Mutations in a minibinder against a Treponema Fur family regulator

The target was a Fur family transcriptional regulator from Treponema sp.

Target sequence: MRPVEYKTKVGEEILSFLELQKDTALSVMDICDEMEKRNVKSNITTIYRQLDKLVAAKKVIMHSAKDGKKGLYQYIAGEQECLSHLHIQCTECAKIIHLDCGESKEFTDHIVEEHGIILDFSKTVIYGLCKQCAKKNR

Starting binder sequence: VLLLGGFEVYEVEPFSKDDGDIYTGQAYVKKGDNAAYMTARYDDNGFFMYPADDDDDDYDFFDDDDFDRLSRLYEPYYLKNQ

Modelled complex:
Amino acid sequence: MRPVEYKTKVGEEILSFLELQKDTALSVMDICDEMEKRNVKSNITTIYRQLDKLVAAKKVIMHSAKDGKKGLYQYIAGEQECLSHLHIQCTECAKIIHLDCGESKEFTDHIVEEHGIILDFSKTVIYGLCKQCAKKNR
Amino acid sequence: VLLLGGFEVYEVEPFSKDDGDIYTGQAYVKKGDNAAYMTARYDDNGFFMYPADDDDDDYDFFDDDDFDRLSRLYEPYYLKNQ
């Protein structure tokens, strides 16, 4: 058992950035770029290590992008029920939409009731193309 | 146990898919009398090994060159065994 507690400035800066960008899923490189802009000394392995700890603490959620290999990270509010609603990701701009409206709850309840599947929201992402990216036709 | 360039590497958790084609695993790595639990991660940025615990004492015994070297030496083994 390791008695070490999470207390690094890097982790706090990462969480702060993700909270400010809570409507967007961010890659490791996006986070590295922001830490550099904030003059927070870190290398990429430190960023990975801090993100792993934030995910384990349920402060951040990680899911793969459309290509399957890029990890995207998004803030989870302390009382936010992110693990209890669906997420939609645009495959072009990586914007993430939290479906926490009444209609989406009815849909997820319907899936359980009619099809007998309890969704794993931490691993369930709906991929699509947002109107802005679809309008660009590229 | 794998003996890689001055490291002794013991697999603790098998590599498994985390999400999509992102893989993670855990190893216990020794360098002389010092040791640390390491996360192994494979994603679009490549293969990385880094401390699994936030224990500053374990981290102080391994520097960034150790992490880079370990990552390069272990990656072929990981790729052959996934």

Every structure and outcome here came from a computational prediction, and none was measured at the bench.

The first mutant, D44I+N45Y+D54Y+D56K, was predicted to impair binding relative to the starting design. Binder Asn45 had hydrogen-bonded to target Tyr48, whereas its tyrosine replacement lay against target Val28, Met29, Ile44 and Lys70. In the same loop, binder Ile44 kept a backbone hydrogen bond to target Lys69 but let go of Lys70. Binder Tyr54 traded a salt bridge with target Arg49 for broader packing, and binder Lys56 found no steady partner. The added packing may not have repaid the lost polar contacts, though no single mutation could be blamed.

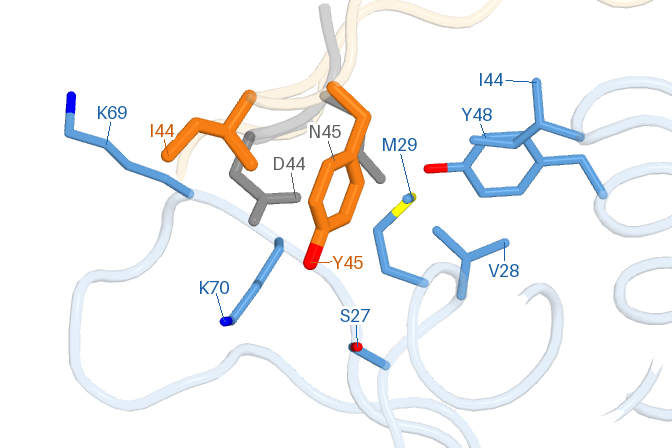
Binder mutations N45Y and D44I near target Val28, Met29, Tyr48, Lys69 and Lys70, with old side chains gray, new ones orange and target residues blue. Only one of the repeated predictions is pictured each time, with dashes for its possible hydrogen bonds; the description keeps to bonds found in a majority of the models.

D56E+D64R also left the binder less likely to bind, by the model. Asp64, in the binder's first helix, had hydrogen-bonded to target Asn43, and the longer, oppositely charged arginine made no lasting contact. Binder Glu56 only grazed target Arg49, so the lost hydrogen bond seemed the likelier cause.

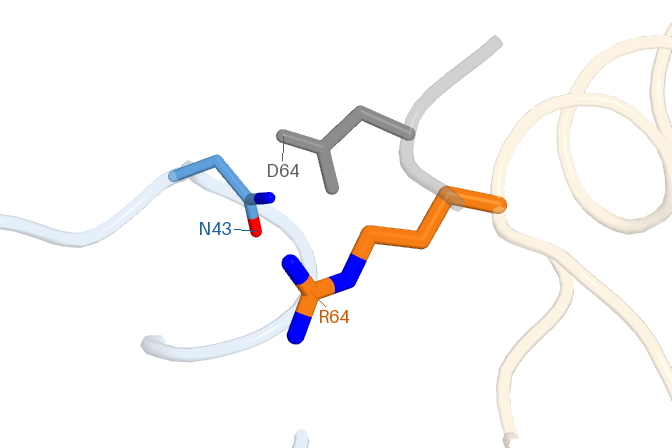
Binder mutation D64R beside target Asn43.

G20F+D43L+Y50R+Y59W was predicted to impair binding severely. The model could not place this mutant reliably, leaving only the old contacts to interpret. Binder Tyr50, on strand 6, had rested against target Thr45, Tyr48, Arg49 and Asp52 and hydrogen-bonded to the last, while binder Asp43 had hydrogen-bonded to target Tyr48. Binder Gly20 and Tyr59 had been peripheral. Losing the aromatic ring and bringing a positive charge near target Arg49 was one plausible explanation among several.

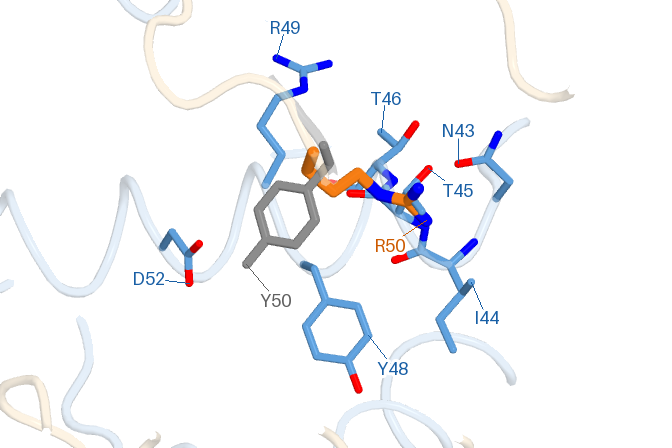
Binder mutation Y50R, laid onto the earlier design's pose, with target Thr45, Tyr48, Arg49 and Asp52.

G20Y+D21G left predicted binding about the same and was not kept. The new binder Tyr20 reached target Met62, Ser64 and Lys123 and made a backbone hydrogen bond to Ser64. However, binder position 21 lost its backbone bond with target Gly68, as did binder Asp19 its bond to the backbone of target Ser64. Gains and losses around this loop apparently cancelled.

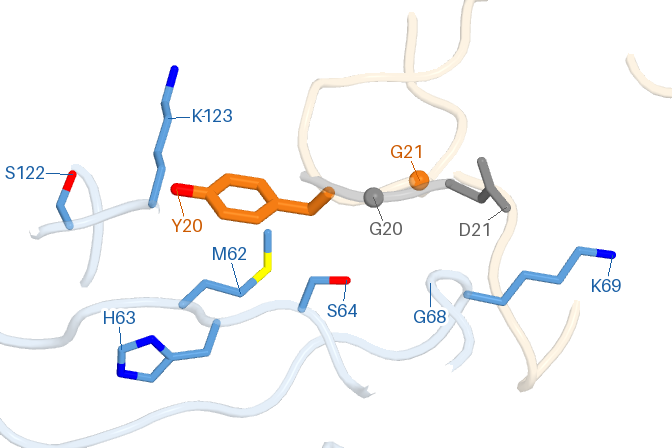
Binder mutations G20Y and D21G with target Met62, Ser64, Gly68, Lys69 and Lys123.

D18S+Y23L+D54S+D55E was predicted to improve binding and became the working design. The contacts did not explain why. Binder Ser54 gave up the aspartate's salt bridge to target Arg49 and only brushed target Lys53. Binder position 18 stayed at the fringe of target Met62, and binder positions 23 and 55 had no steady partner before or after. That particular salt bridge was evidently dispensable in this combination.

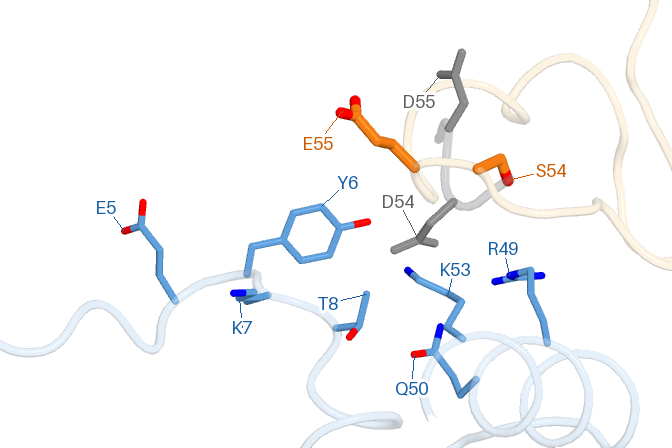
Binder mutations D54S and D55E near target Lys7, Arg49, Gln50 and Lys53.

With I22V, the model judged binding less likely than for the new working design. Binder Ile22, on strand 4, had fitted against target Met62, Ser64 and Lys69 while making a backbone hydrogen bond with target Gly68. Valine retained only the Lys69 contact. It is just one carbon smaller, which suggested that isoleucine's extra reach both filled this patch and helped hold the two backbones together.

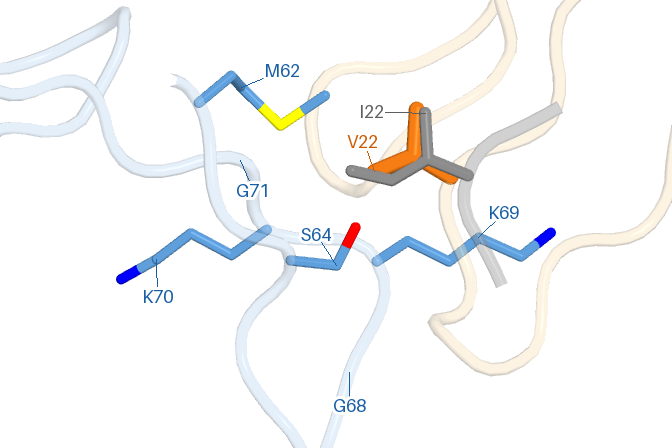
Binder mutation I22V among target Met62, Ser64, Gly68 and Lys69.

Y50M+P51A made binding far less likely, by the model, and gave no trustworthy complex. Binder Tyr50 and Pro51 had both leaned on target Arg49, with the tyrosine also engaging target Tyr48 and Asp52. Methionine has neither a flat ring nor a hydroxyl to offer that aspartate, and alanine lacks proline's backbone restraint. Either loss could have mattered.

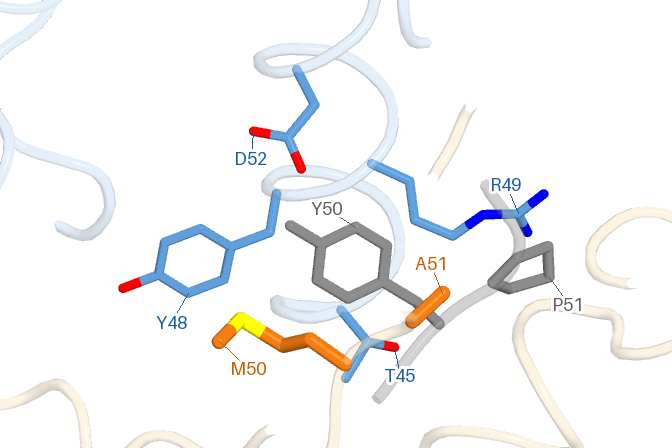
Binder mutations Y50M and P51A with target Thr45, Tyr48, Arg49 and Asp52.

D19A+R41L was predicted to impair binding. Binder Asp19 had touched target His63 and Ser64 and hydrogen-bonded to the Ser64 backbone, whereas alanine merely rested on target Met62. On strand 5, binder Leu41 still met target Tyr48 but could not reproduce the arginine's hydrogen bond to target Tyr73. Binder Ile22 also lost its hold on target Met62 and Gly68. Nonpolar contact seemed a poor substitute for hydrogen bonding at one or both mutated sites.

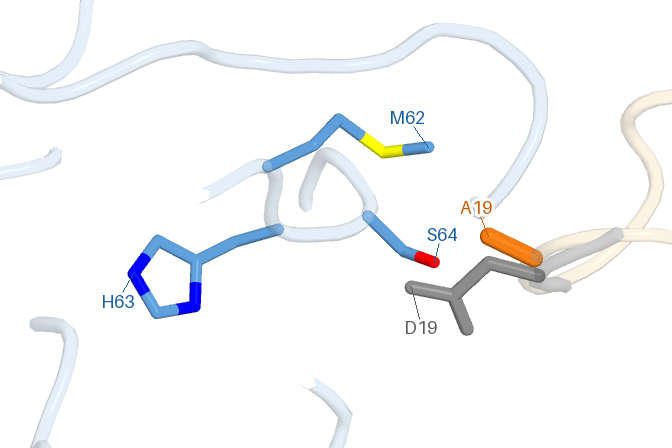
Binder mutation D19A beside target Met62, His63 and Ser64.

D56E alone made no appreciable difference to predicted binding, and the working design stayed as it was. This binder loop residue went from skimming target Arg49 to having no steady contact. Small gains elsewhere, including a salt bridge from binder Asp44 to target Lys70, brought no clear benefit. The result also pointed toward D64R as the damaging half of D56E+D64R, although the background had since changed.

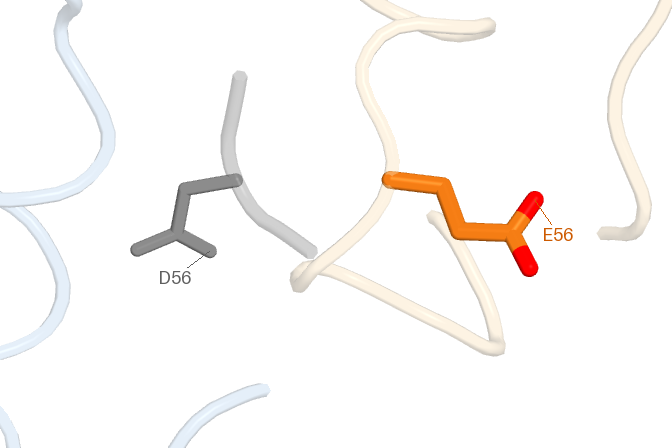
Binder mutation D56E, with the old binder laid onto the new pose and no target residue close enough to draw.

D53V+D56E made the binder more likely to bind, by the model, and both mutations were carried forward. Binder Asp53 had lacked a stable partner, but valine settled against target Asp52 and Lys53, and binder Asp57 gained a salt bridge to that lysine. Binder Glu56 remained unengaged. Since D56E alone had been neutral in the same background, the gain was best assigned to D53V. Valine probably suited the aliphatic parts of those target side chains, and may also have relieved repulsion from target Asp52.

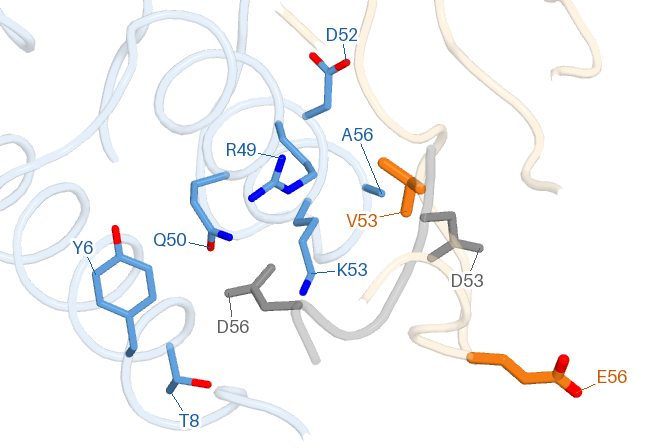
Binder mutations D53V and D56E near target Arg49, Asp52, Lys53 and Ala56.

For G20N+D43R, the prediction was a large loss of binding. Binder Arg43 lost the aspartate's hydrogen bond to target Tyr48 and scarcely reached that residue, while binder Asn20 found nothing to hold. The binder shifted, gaining contacts with target Thr45, Arg49 and Asp52 but losing others with His63, Ser64 and Gly68. A long cation may have fitted poorly beside target Lys69, though the effect of G20N could not be separated out.

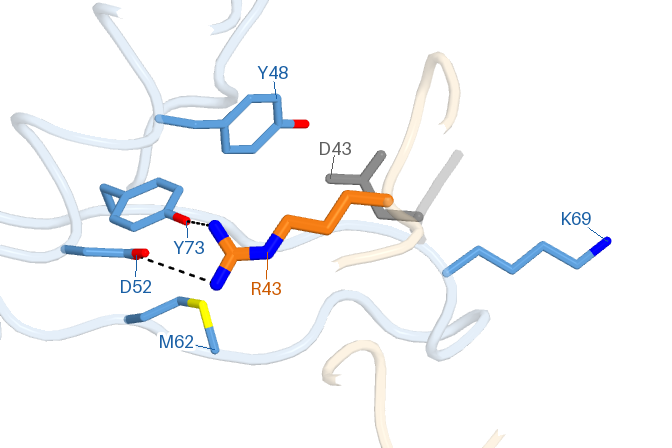
Binder mutation D43R with target Tyr48, Asp52, Lys69 and Tyr73.

D60L+D68N was predicted to improve binding, and the pair joined the working design. In the binder's first helix, Asn68 preserved the aspartate's hydrogen bond to target Asn43 without the charge, while binder Leu60 made no steady contact. The new interactions lay elsewhere: binder Glu55 made a backbone hydrogen bond to target Arg49, and binder Asp58 met target Val4. Thinning the negative charge in this very acidic stretch may have let the loop settle, but neither mutation was tested alone.

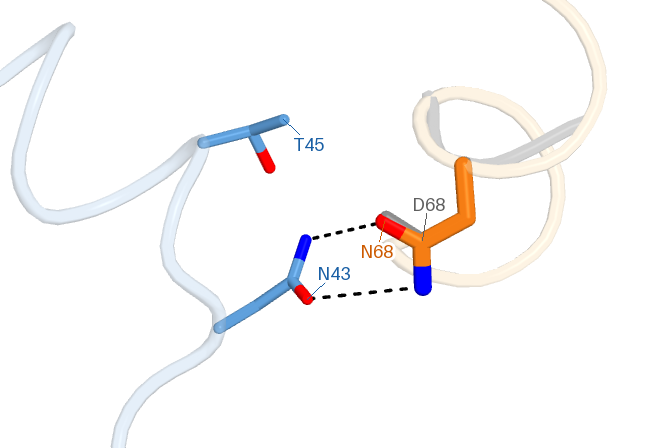
Binder mutation D68N beside target Asn43 and Thr45.

D44P lowered the modelled likelihood of binding. Binder Asp44 had lain along target Lys69 and Lys70, sharing a backbone hydrogen bond with Lys69. Proline still touched Lys69 but lost that bond and the Lys70 contact, and binder Ile22 lost its backbone bond to target Gly68. Proline has no amide hydrogen and restricts the main chain, either of which could have spoiled the pairing of these loops.

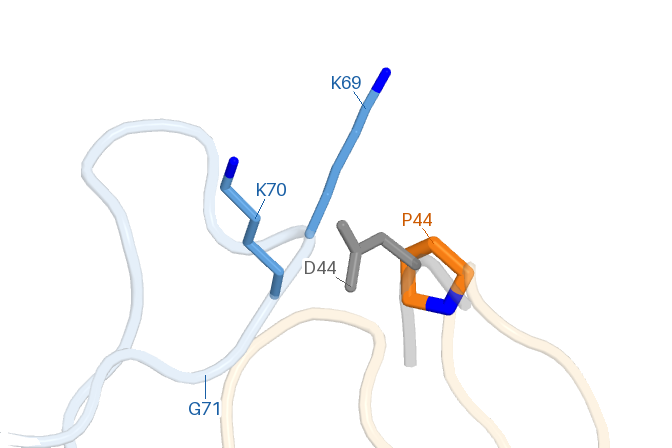
Binder mutation D44P against target Lys69, Lys70 and Gly71.

I22P+D44S was likewise predicted to impair binding. Binder Ser44 kept the backbone pairing with target Lys69 and added a hydrogen bond to its main chain, though it no longer reached target Lys70. Binder Pro22 surrendered nearly everything isoleucine had provided, including the bond to target Gly68, and was left grazing target Met62. Given the earlier I22V result, the proline was the stronger suspect.

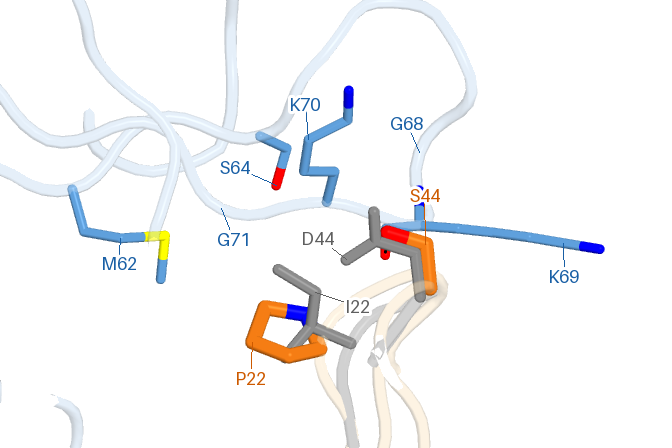
Binder mutations I22P and D44S with target Met62, Ser64, Gly68, Lys69 and Lys70.

The T39I mutant was less likely to bind, by the model. Local contacts offered little explanation, since both residues at this strand 5 position only brushed target Asp52. The binder as a whole moved, however. Its Arg41 gained a salt bridge to target Asp52, while its Asp19 and Asp21 lost hydrogen bonds to target Ser64 and Gly68, respectively. The larger, nonpolar side chain may have altered indirectly how the binder's sheet sat on the target.

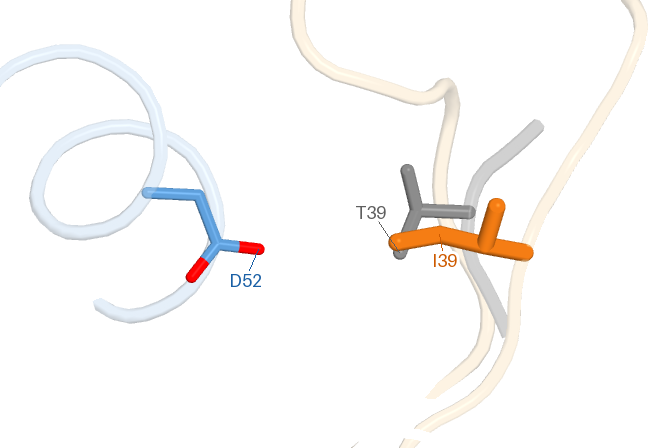
Binder mutation T39I near target Asp52.

M49H+P51N was predicted to impair binding greatly, and no dependable pose emerged. Binder Met49 had made only glancing contact with target Thr45, but binder Pro51 had both packed against target Arg49 and made a backbone hydrogen bond to it. As with Y50M+P51A, a large loss accompanied removal of the proline, consistent with a role in shaping strand 6. In each case, though, a neighbour had changed too.

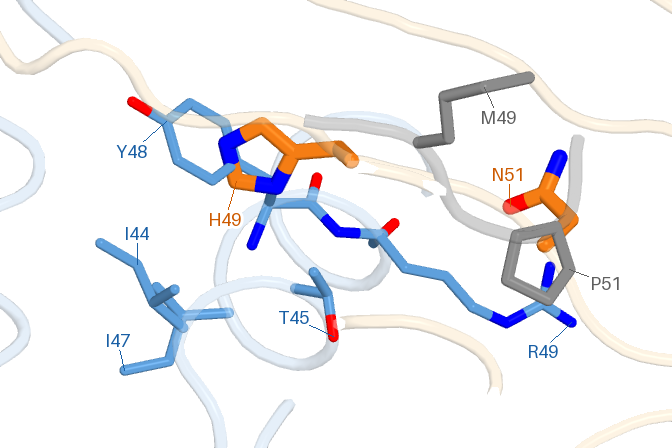
Binder mutations P51N and M49H, laid onto the earlier design's pose, with target Thr45, Tyr48 and Arg49.

I22V+E56V came out far less likely to bind in the model. Neither valine held a steady target contact, so the grip of binder Ile22 on target Met62, Ser64, Gly68 and Lys69 was gone. Binder Asp19 also lost contacts with target His63 and Ser64, and new ones from binder Asp21 to target Lys70 and Gly71 did not compensate. The drop exceeded that for I22V alone, which could have reflected E56V or the changed background.

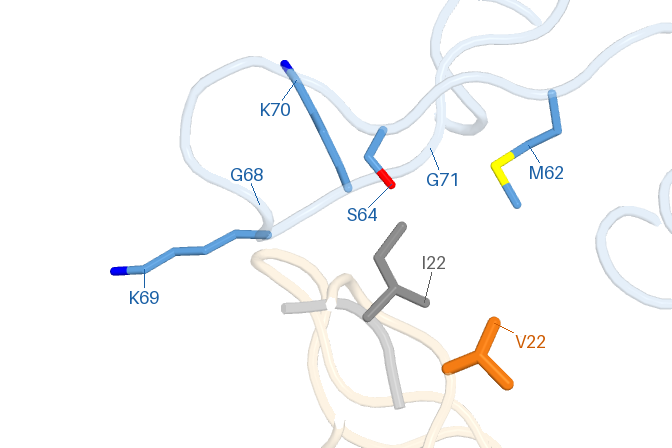
Binder mutation I22V with target Met62, Ser64 and the stretch from Gly68 to Gly71.

F47L was predicted to improve binding and was kept. Neither phenylalanine nor leucine at this strand 6 position made steady contact with the target, so the interface gave no direct explanation. A smaller hydrophobic residue might have adjusted the binder's own packing around the strand that carried its Phe48, Tyr50 and Pro51.

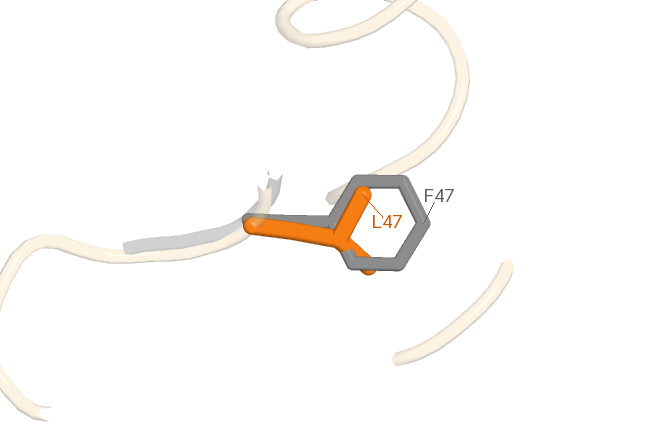
Binder mutation F47L, with no target residue near enough to be drawn.

The best design overall therefore carried D18S+Y23L+F47L+D53V+D54S+D55E+D56E+D60L+D68N. By the model, it was far more likely to bind than the starting design, and its interface was predicted with confidence.

Final binder sequence: VLLLGGFEVYEVEPFSKSDGDILTGQAYVKKGDNAAYMTARYDDNGLFMYPAVSEEDDYLFFDDDDFNRLSRLYEPYYLKNQ

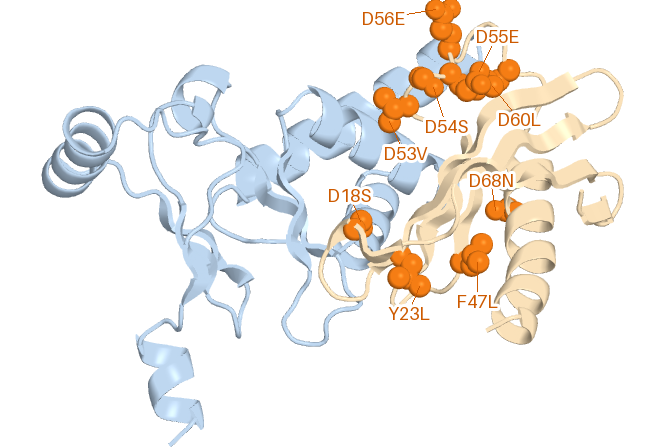
The whole final complex, with the target pale blue, the binder pale orange and side chains that differ from the start as orange spheres.

Taken together, the predictions favored a binder that held two parts of this target at once. Against the target helix bearing Tyr48, Arg49 and Asp52, they favored binder Tyr50, with a ring for packing and a hydroxyl for hydrogen bonding, alongside Pro51 and a small hydrophobic Val53. Binder Phe48 also packed there but was never varied. Around these, binder Asp43 and Asn45 hydrogen-bonded to target Tyr48, binder Arg41 bonded to target Tyr73, and the short polar binder residues Asp64 and Asn68 met target Asn43. Along the target strand and loop from Met62 to Lys70, the preferred binder had a full-sized isoleucine at 22, a hydrogen-bonding aspartate at 19, and backbone pairing through positions 21, 22 and 44.

The predictions also favored a less acidic binder that still paired its Asp57 with target Arg49 and Lys53, and leucine over phenylalanine at binder position 47. The clearest things to avoid in the binder, each tested alone, were valine at 22, proline at 44 and isoleucine at 39. Combined mutations argued, less directly, against proline at 22, arginine at 64, stripping the polar groups from 19, 41 or 43, and especially replacing Tyr50 or Pro51.